# Editing a nanobody against a Microviridae nonstructural protein

The target is a nonstructural protein from unclassified Microviridae, possibly a single domain of it.

Target sequence: MTQRAVLAVFDSAVQAYGQPIFVAHVGAGVRSFQDEVQRPAQDNSLHMHSEDYHLSHIADYDEETGAFTVPREGVRVLIRGKDVPKKEHQA

Starting nanobody: QVKLQESGGGLVQPGGSLRLSCASSVPFFDLIYRGWYRQAPGKQRELVAGISILGLIDYADSVKGRFTISRDDAKNTVFLQMNSLTTEDTAVYYCNARSVSDDVYQDYWGQGTQVTVSS

Predicted structure:
Amino acid sequence: MTQRAVLAVFDSAVQAYGQPIFVAHVGAGVRSFQDEVQRPAQDNSLHMHSEDYHLSHIADYDEETGAFTVPREGVRVLIRGKDVPKKEHQA
Amino acid sequence: QVKLQESGGGLVQPGGSLRLSCASSVPFFDLIYRGWYRQAPGKQRELVAGISILGLIDYADSVKGRFTISRDDAKNTVFLQMNSLTTEDTAVYYCNARSVSDDVYQDYWGQGTQVTVSS
Repeated sequence: MTQRAVLAVFDSAVQAYGQPIFVAHVGAGVRSFQDEVQRPAQDNSLHMHSEDYHLSHIADYDEETGAFTVPREGVRVLIRGKDVPKKEHQA
Repeated sequence: QVKLQESGGGLVQPGGSLRLSCASSVPFFDLIYRGWYRQAPGKQRELVAGISILGLIDYADSVKGRFTISRDDAKNTVFLQMNSLTTEDTAVYYCNARSVSDDVYQDYWGQGTQVTVSS
């Protein structure tokens, strides 16, 4: 396994992507983003201002060569903060 | 499968500092969350600090401003810098990590490291 997806969160309040992250697969990043949007805390910007954020797939990284490449379909939005499902019965 | 190795615990005086480390047997990107919990005698285990794969950090209110979680992805290690320690910080500190596969979470725990704040 030599390819890693590279994701980043876009903050529309500052019109910029945050620091890129590596994930084993895009689904792990999407799940982590959803979890953070759903985590209630006053200092959690993804929760408090979810409408300002989205998660994007911005590159692929080859662990064997060190090469970054543009995803085949280009930089794309995976999920928007405003579209994260609400938690109804959380323990 | 995932093994977590804690280090850095010990005895320290009030007002002192300690740095805990937790090395993971798997690369950073295989885990969506890493954190520190603690359990004092007679108390429930409580979150101290956590960091998600996105870099978002959660601190317990009791440690905000005194503790800092950080990570070194090249070493697959997370750290907990503990400053301005008080006797109330005495506990066993546990490293935690979480992965996800097919929407099922898997949690992993270290063995724990004792932190004792005492004159």

The target site combines hydrophobic strand residues (Leu7, Ile21, Phe22, Val23) with a helix that presents small Ala28, Gly29 and Ser32, aromatic Phe33, and charged Arg31, Asp35 and Glu36. Arg39, Asp43 and Leu46 lie further along the target chain.

All structures and binding changes here are computational predictions, not observations. Numbering runs sequentially along each chain and follows no antibody scheme. Every edit is to the nanobody, mostly known by its binding loops CDR1, CDR2 and CDR3, and each candidate is compared with its parent, the best design so far.

## Glutamate in place of Tyr105

The predicted effect of this CDR3 edit on target engagement is a large reduction. In the parent, Tyr105 lies against target Arg31 and hydrogen-bonds to both Arg31 and Asp35. The candidate has no reliable pose, so its contacts cannot explain the loss. Tyr105 stays.

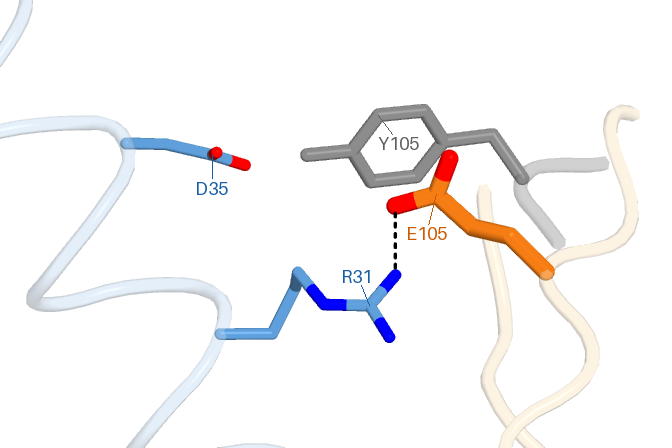
Glutamate (new, orange) in place of Tyr105 (old, gray), with target Arg31 and Asp35 (blue). Throughout, dashed lines are the polar contacts of just the one model drawn; the description keeps to bonds found in a majority of the models.

## Serine in place of Phe29, valine in place of Ile53, aspartate in place of Tyr105

As far as predicted binding goes, these edits are strongly detrimental. The parent's Phe29, in CDR1, rests against target Arg4, Phe22 and Val23, while Ile53, in CDR2, also meets Val23. The candidate cannot be placed confidently. Small, polar serine may leave that patch uncovered, although no edit is isolated. The parent stands.

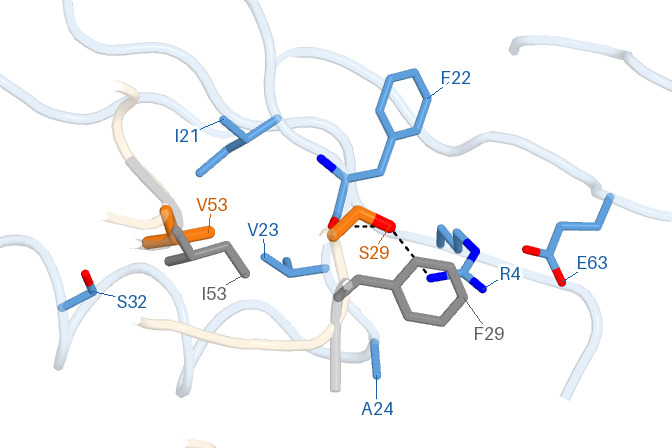
Serine in place of Phe29 and valine in place of Ile53, with target Arg4, Phe22 and Val23.

## Phenylalanine in place of Leu56

Predicted affinity for this CDR2 candidate goes up. Like leucine, the ring contacts target Glu36 and Leu46, and it plausibly fills that space better. Nearby, binder Ser52 trades contact with target Glu36 for a hydrogen bond to Ser32, and binder Leu54 gains target Gly29. Phe56 is carried forward.

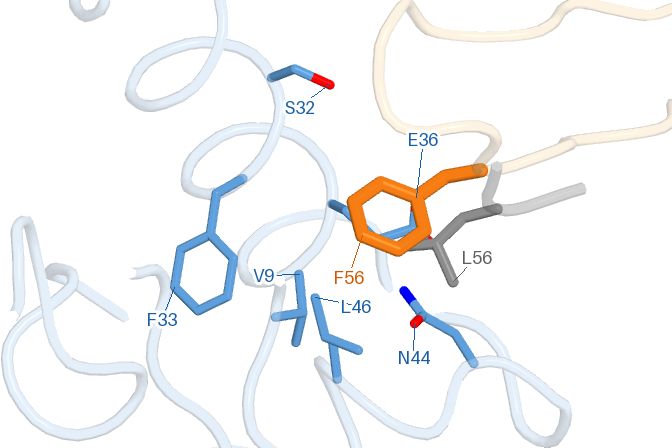
Phenylalanine in place of Leu56, with target Ser32, Glu36 and Leu46.

## Aspartate in place of Tyr105

Should this edit be adopted, the target is expected to be held about equally tightly. A salt bridge to target Arg31 replaces tyrosine's packing and hydrogen bonds, perhaps compensating for them. The contacts do not explain why glutamate fares so much worse, though its parent also differs. Tyr105 is retained.

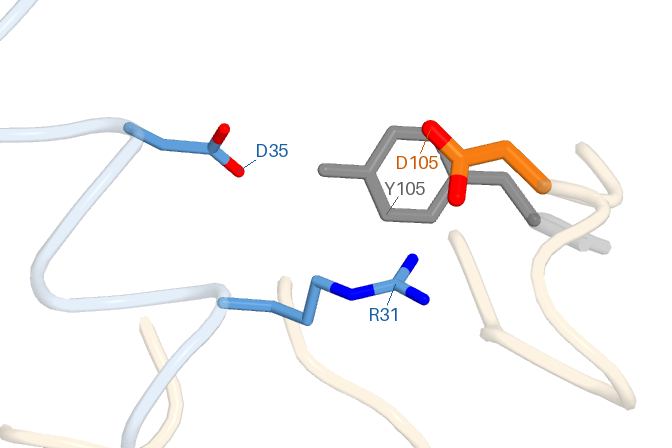
Aspartate in place of Tyr105, with target Arg31 and Asp35.

## Glutamate in place of Phe29, asparagine in place of Ile53

With these edits, modelled target engagement falls far below the parent's. Phe29 covers target Arg4 and Val23 in the parent, whereas Ile53 only grazes the site. No trustworthy pose emerges. Losing hydrophobic surface at position 29 seems the likelier cause, but asparagine may contribute. Neither edit is kept.

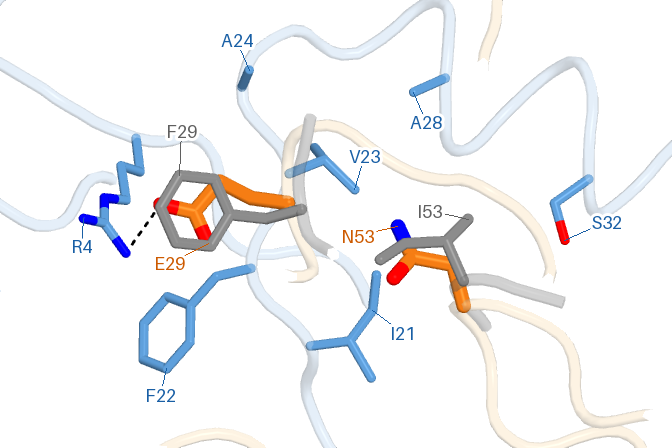
Glutamate in place of Phe29 and asparagine in place of Ile53, with target Arg4, Val23 and Ala28.

## Asparagine in place of Leu54, glycine in place of Asp103

For predicted binding, this pair is highly detrimental. The parent's Leu54, in CDR2, sits between strand and helix among target Ile21, Gly29, Ser32 and Phe33. Its Asp103, in CDR3, forms a salt bridge with target Arg31. The candidate's pose is uncertain, and either burying a polar amide or removing the charge could be costly. Both edits are dropped.

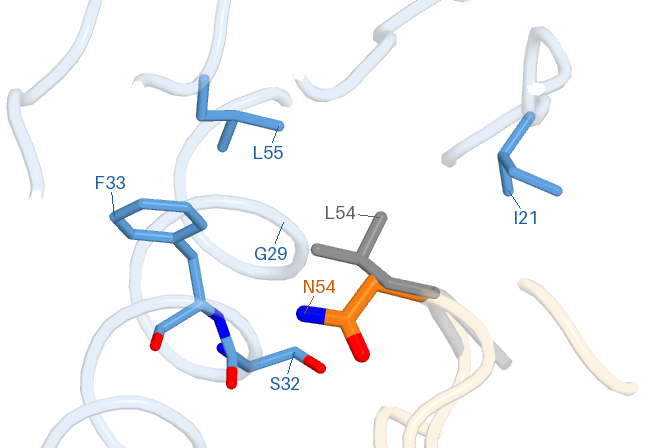
Asparagine in place of Leu54, laid onto the parent's pose, with target Ile21, Gly29 and Phe33.

## Glutamate in place of Asp30, lysine in place of Arg98

Predicted affinity for this candidate stays about the same. Either acid at CDR1 position 30 merely brushes target Ala24, and neither base at CDR3 position 98 makes a lasting contact. Binder Phe28 gains contact with target Phe22, without evident benefit. The parent is unchanged.

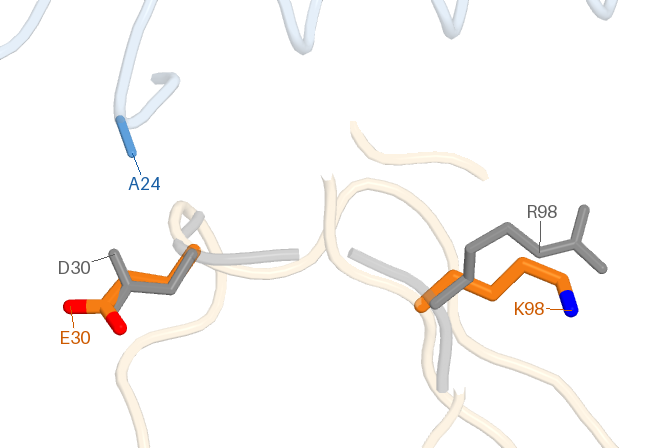
Glutamate in place of Asp30 and lysine in place of Arg98, with target Ala24.

## Lysine in place of Asp30, valine in place of Leu54, asparagine in place of Tyr105

Should these edits be adopted, the target is predicted to be held far more weakly. With no dependable pose, the cause stays open. Valine may be too short to reach target Ile21 and Phe33, asparagine lacks the ring that covers target Arg31, and lysine reverses a peripheral charge. None is kept.

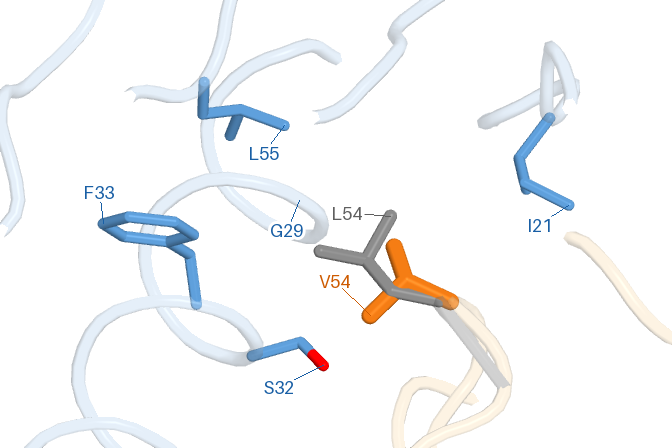
Valine in place of Leu54, laid onto the parent's pose, with target Ile21, Ser32 and Phe33.

## Isoleucine in place of Phe29, glutamate in place of Asp30

The computed effect of this pair is improved target engagement. Phe29 contacts target Arg4 and Val23 and shares a backbone hydrogen bond with Ala24. Ile29 lacks that bond but lies against all three, plus target Phe22. Glu30 makes no steady contact, so a better fit of the branched side chain is the likelier explanation, though it is not isolated. Both edits enter the parent.

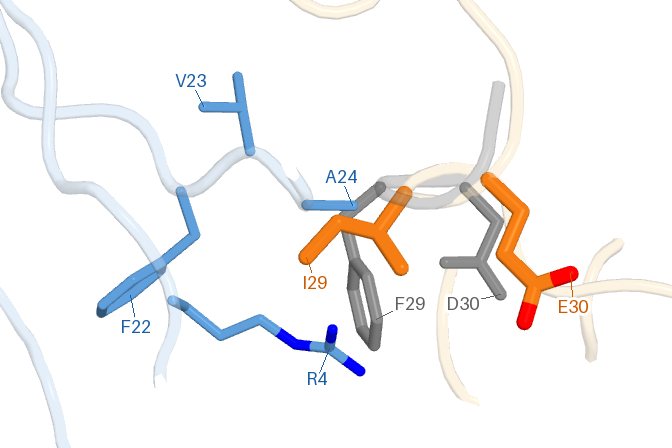
Isoleucine in place of Phe29 and glutamate in place of Asp30, with target Arg4, Phe22, Val23 and Ala24.

## Phenylalanine in place of Asp58

As far as modelled binding goes, this CDR2 edit is detrimental. Asp58 both touches target Arg39 and pairs with its charge; phenylalanine keeps only the packing. Binder Ile53 gains contact with target Val23, which is evidently not enough. A bulky nonpolar ring may suit this charged spot poorly. Asp58 stays.

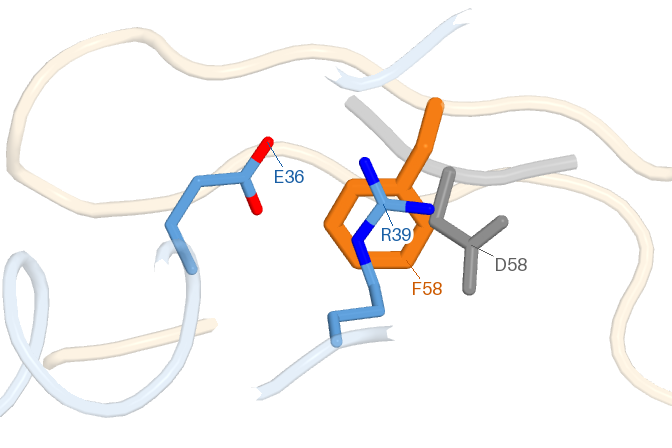
Phenylalanine in place of Asp58, with target Glu36 and Arg39.

## Valine in place of Ile29, tryptophan in place of Leu54, glutamine in place of Val100

Predicted affinity for this candidate drops sharply, and no convincing pose is found. Tryptophan may overcrowd leucine's space beside target Ile21 and Gly29. Valine also trims the side chain covering target Val23, and glutamine alters the nonpolar CDR3 contact with target Arg31, so the blame cannot be assigned. The parent stands.

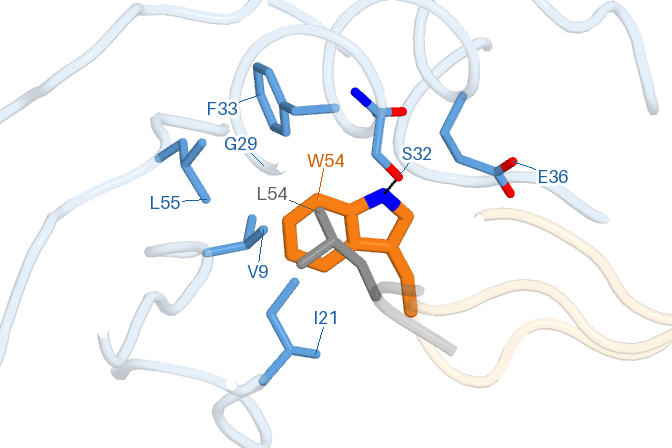
Tryptophan in place of Leu54, with target Ile21, Gly29 and Phe33.

## Glutamate in place of Leu54, leucine in place of Tyr105

Should this pair be adopted, the expected hold on the target is much weaker. The candidate has no reliable placement. Glutamate would bring a charge beside hydrophobic target Ile21 and Phe33, while leucine cannot reproduce tyrosine's hydrogen bond to target Asp35. Either could matter, and neither is kept.

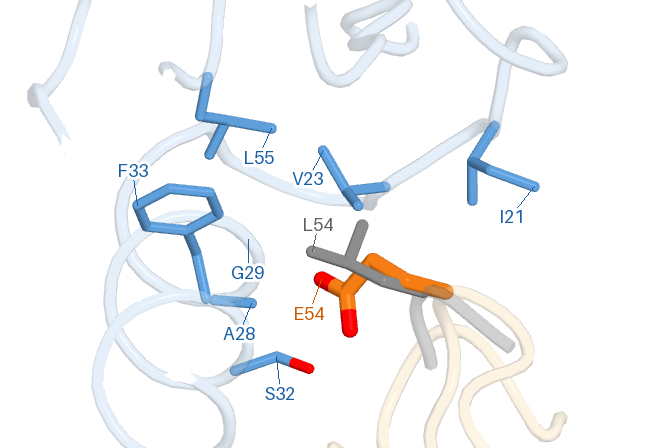
Glutamate in place of Leu54, laid onto the parent's pose, with target Ile21, Gly29 and Phe33.

## Aspartate in place of Phe56, serine in place of Asp103, arginine in place of Tyr105

Together these edits greatly reduce predicted engagement and leave the pose unresolved. In the parent's arrangement, Asp56 would face target Glu36 and Arg105 would face target Arg31, while Ser103 could not keep the salt bridge to that arginine. Charge repulsion and lost aromatic packing are plausible causes. All three are discarded.

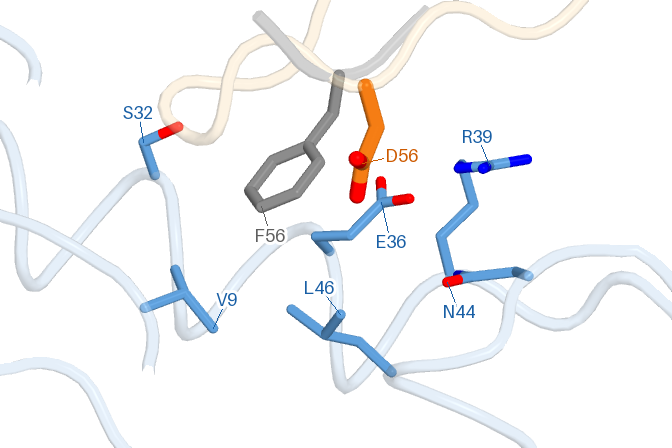
Aspartate in place of Phe56, laid onto the parent's pose, with target Glu36 and Leu46.

## Serine in place of Asp58

As far as predicted binding goes, this edit is roughly neutral. Serine still touches target Arg39 but loses the salt bridge. That bridge therefore looks dispensable, suggesting that phenylalanine's penalty here comes from its bulk or nonpolar character. The parent keeps Asp58.

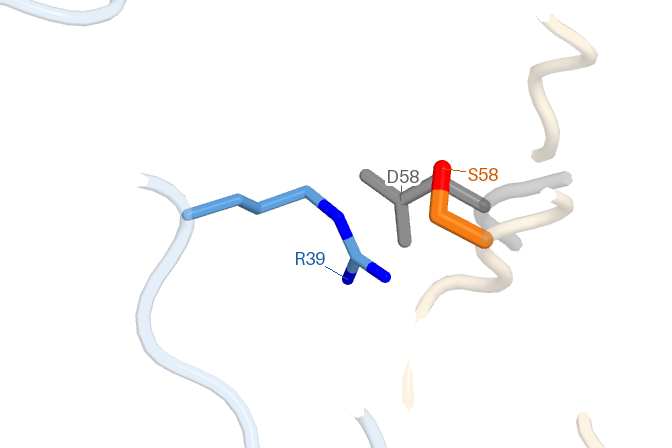
Serine in place of Asp58, with target Arg39.

## Methionine in place of Leu54, serine in place of Asp58, leucine in place of Val100

Predicted affinity for this candidate rises. Met54 keeps leucine's contacts with target Ile21, Gly29 and Ser32, gives up Phe33 and reaches Leu7, perhaps because its unbranched chain can thread further. Ser58 still meets target Arg39, without the salt bridge, and Leu100 meets target Arg31 as valine does. Binder Phe56 gains target Ser32. All three edits are carried forward, with their shares unresolved.

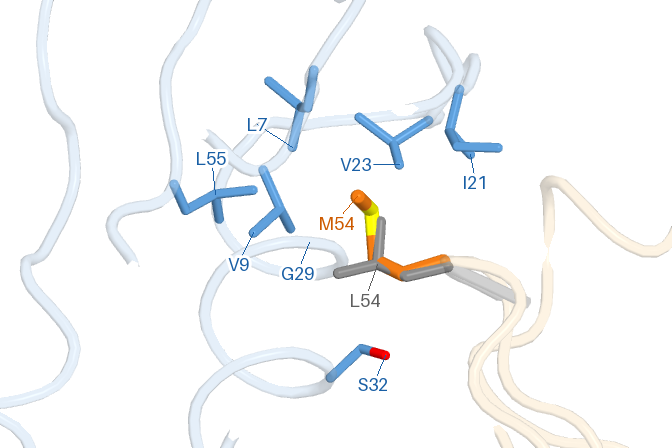
Methionine in place of Leu54, with target Leu7, Ile21, Gly29 and Ser32.

## Lysine in place of Arg98, glycine in place of Asp102

Should these CDR3 edits be adopted, the target is predicted to be held more tightly. Neither position contacts it steadily, before or after. Elsewhere, binder Tyr33 gains a hydrogen bond to target Asp35, binder Ile53 settles against target Ala28, and binder Asp103 loses its salt bridge to target Arg31. An indirect change in loop shape is plausible, given glycine's flexibility, but neither edit is isolated. Both are kept.

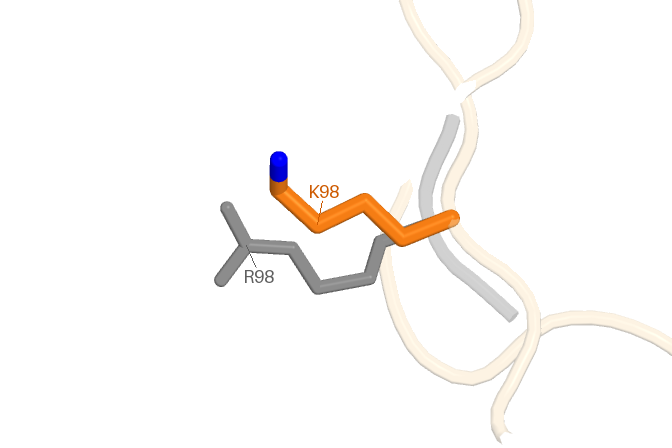
Lysine in place of Arg98, with no target residue near enough to draw.

## Valine in place of Ile53, leucine in place of Ile57, glutamate in place of Ser101

The modelled effect of these edits is reduced engagement. Val53 keeps target Ala28 and adds Val23. In CDR2, Leu57 makes a backbone hydrogen bond to target Arg39, which isoleucine only skims, and CDR3 position 101 still has no stable contact. These contacts do not account for the decline. The parent stands.

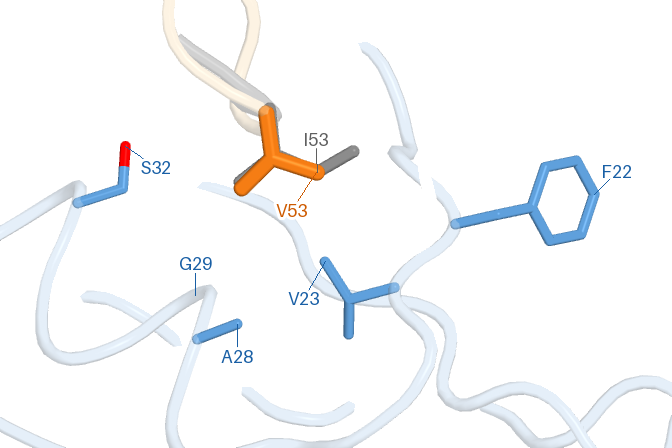
Valine in place of Ile53, with target Val23 and Ala28.

## Leucine in place of Met54, aspartate in place of Ser58

For predicted binding, this double reversion is detrimental. Leu54 regains target Phe33 but loses Leu7, and Asp58 restores the salt bridge to target Arg39. Binder Tyr33 loses its hydrogen bond to target Asp35, and binder Ile53 leaves target Ala28. Since the exchange at position 58 is neutral alone in an earlier parent, methionine probably makes the difference. Met54 and Ser58 stay.

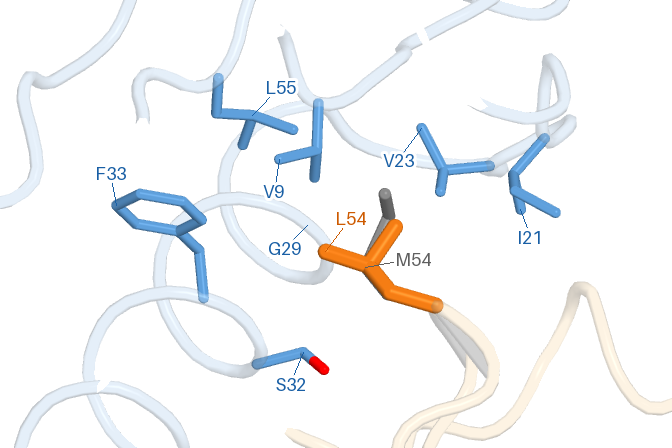
Leucine in place of Met54, with target Ile21, Gly29, Ser32 and Phe33.

## The resulting design

The best design carries Ile29, Glu30, Met54, Phe56, Ser58, Lys98, Leu100 and Gly102. Its predicted binding is far better than the starting nanobody's, and its interface is modelled with confidence.

Final sequence: QVKLQESGGGLVQPGGSLRLSCASSVPFIELIYRGWYRQAPGKQRELVAGISIMGFISYADSVKGRFTISRDDAKNTVFLQMNSLTTEDTAVYYCNAKSLSGDVYQDYWGQGTQVTVSS

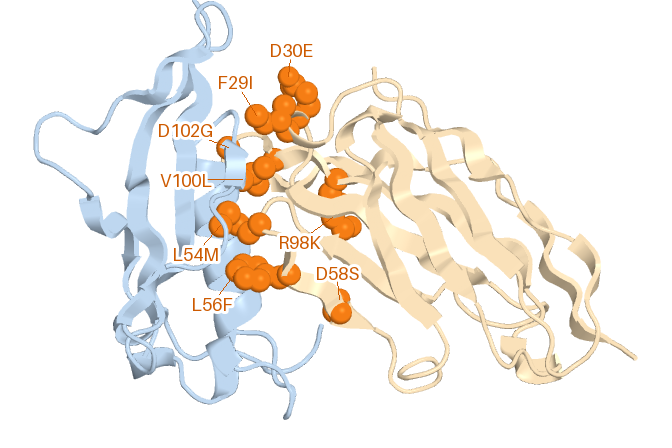
The final complex, with the target pale blue, the binder pale orange and side chains that differ from the start as orange spheres.

## What this target wants from a binder

The predictions favor hydrophobic side chains at three binder positions: isoleucine at 29 against target Arg4, Val23 and Ala24; flexible methionine at 54 reaching target Leu7 and Ile21; and phenylalanine at 56 over target Ser32, Phe33, Glu36 and Leu46.

Around these, binder Tyr33 and Tyr105 hydrogen-bond to target Asp35, while binder Ile32, Leu100, Asp103 and Tyr105 surround target Arg31. Binder Lys64, in the framework, pairs with target Asp43, though no edit tests it. Binder position 58 accepts small polar serine or aspartate.

The predictions disfavor phenylalanine at 58 and glutamate at 105, although aspartate at 105 is tolerated in a different parent. They also argue against polar or charged residues at 29, 54 and 56, and against valine or tryptophan at 54, with the caution that this evidence comes only from combined edits.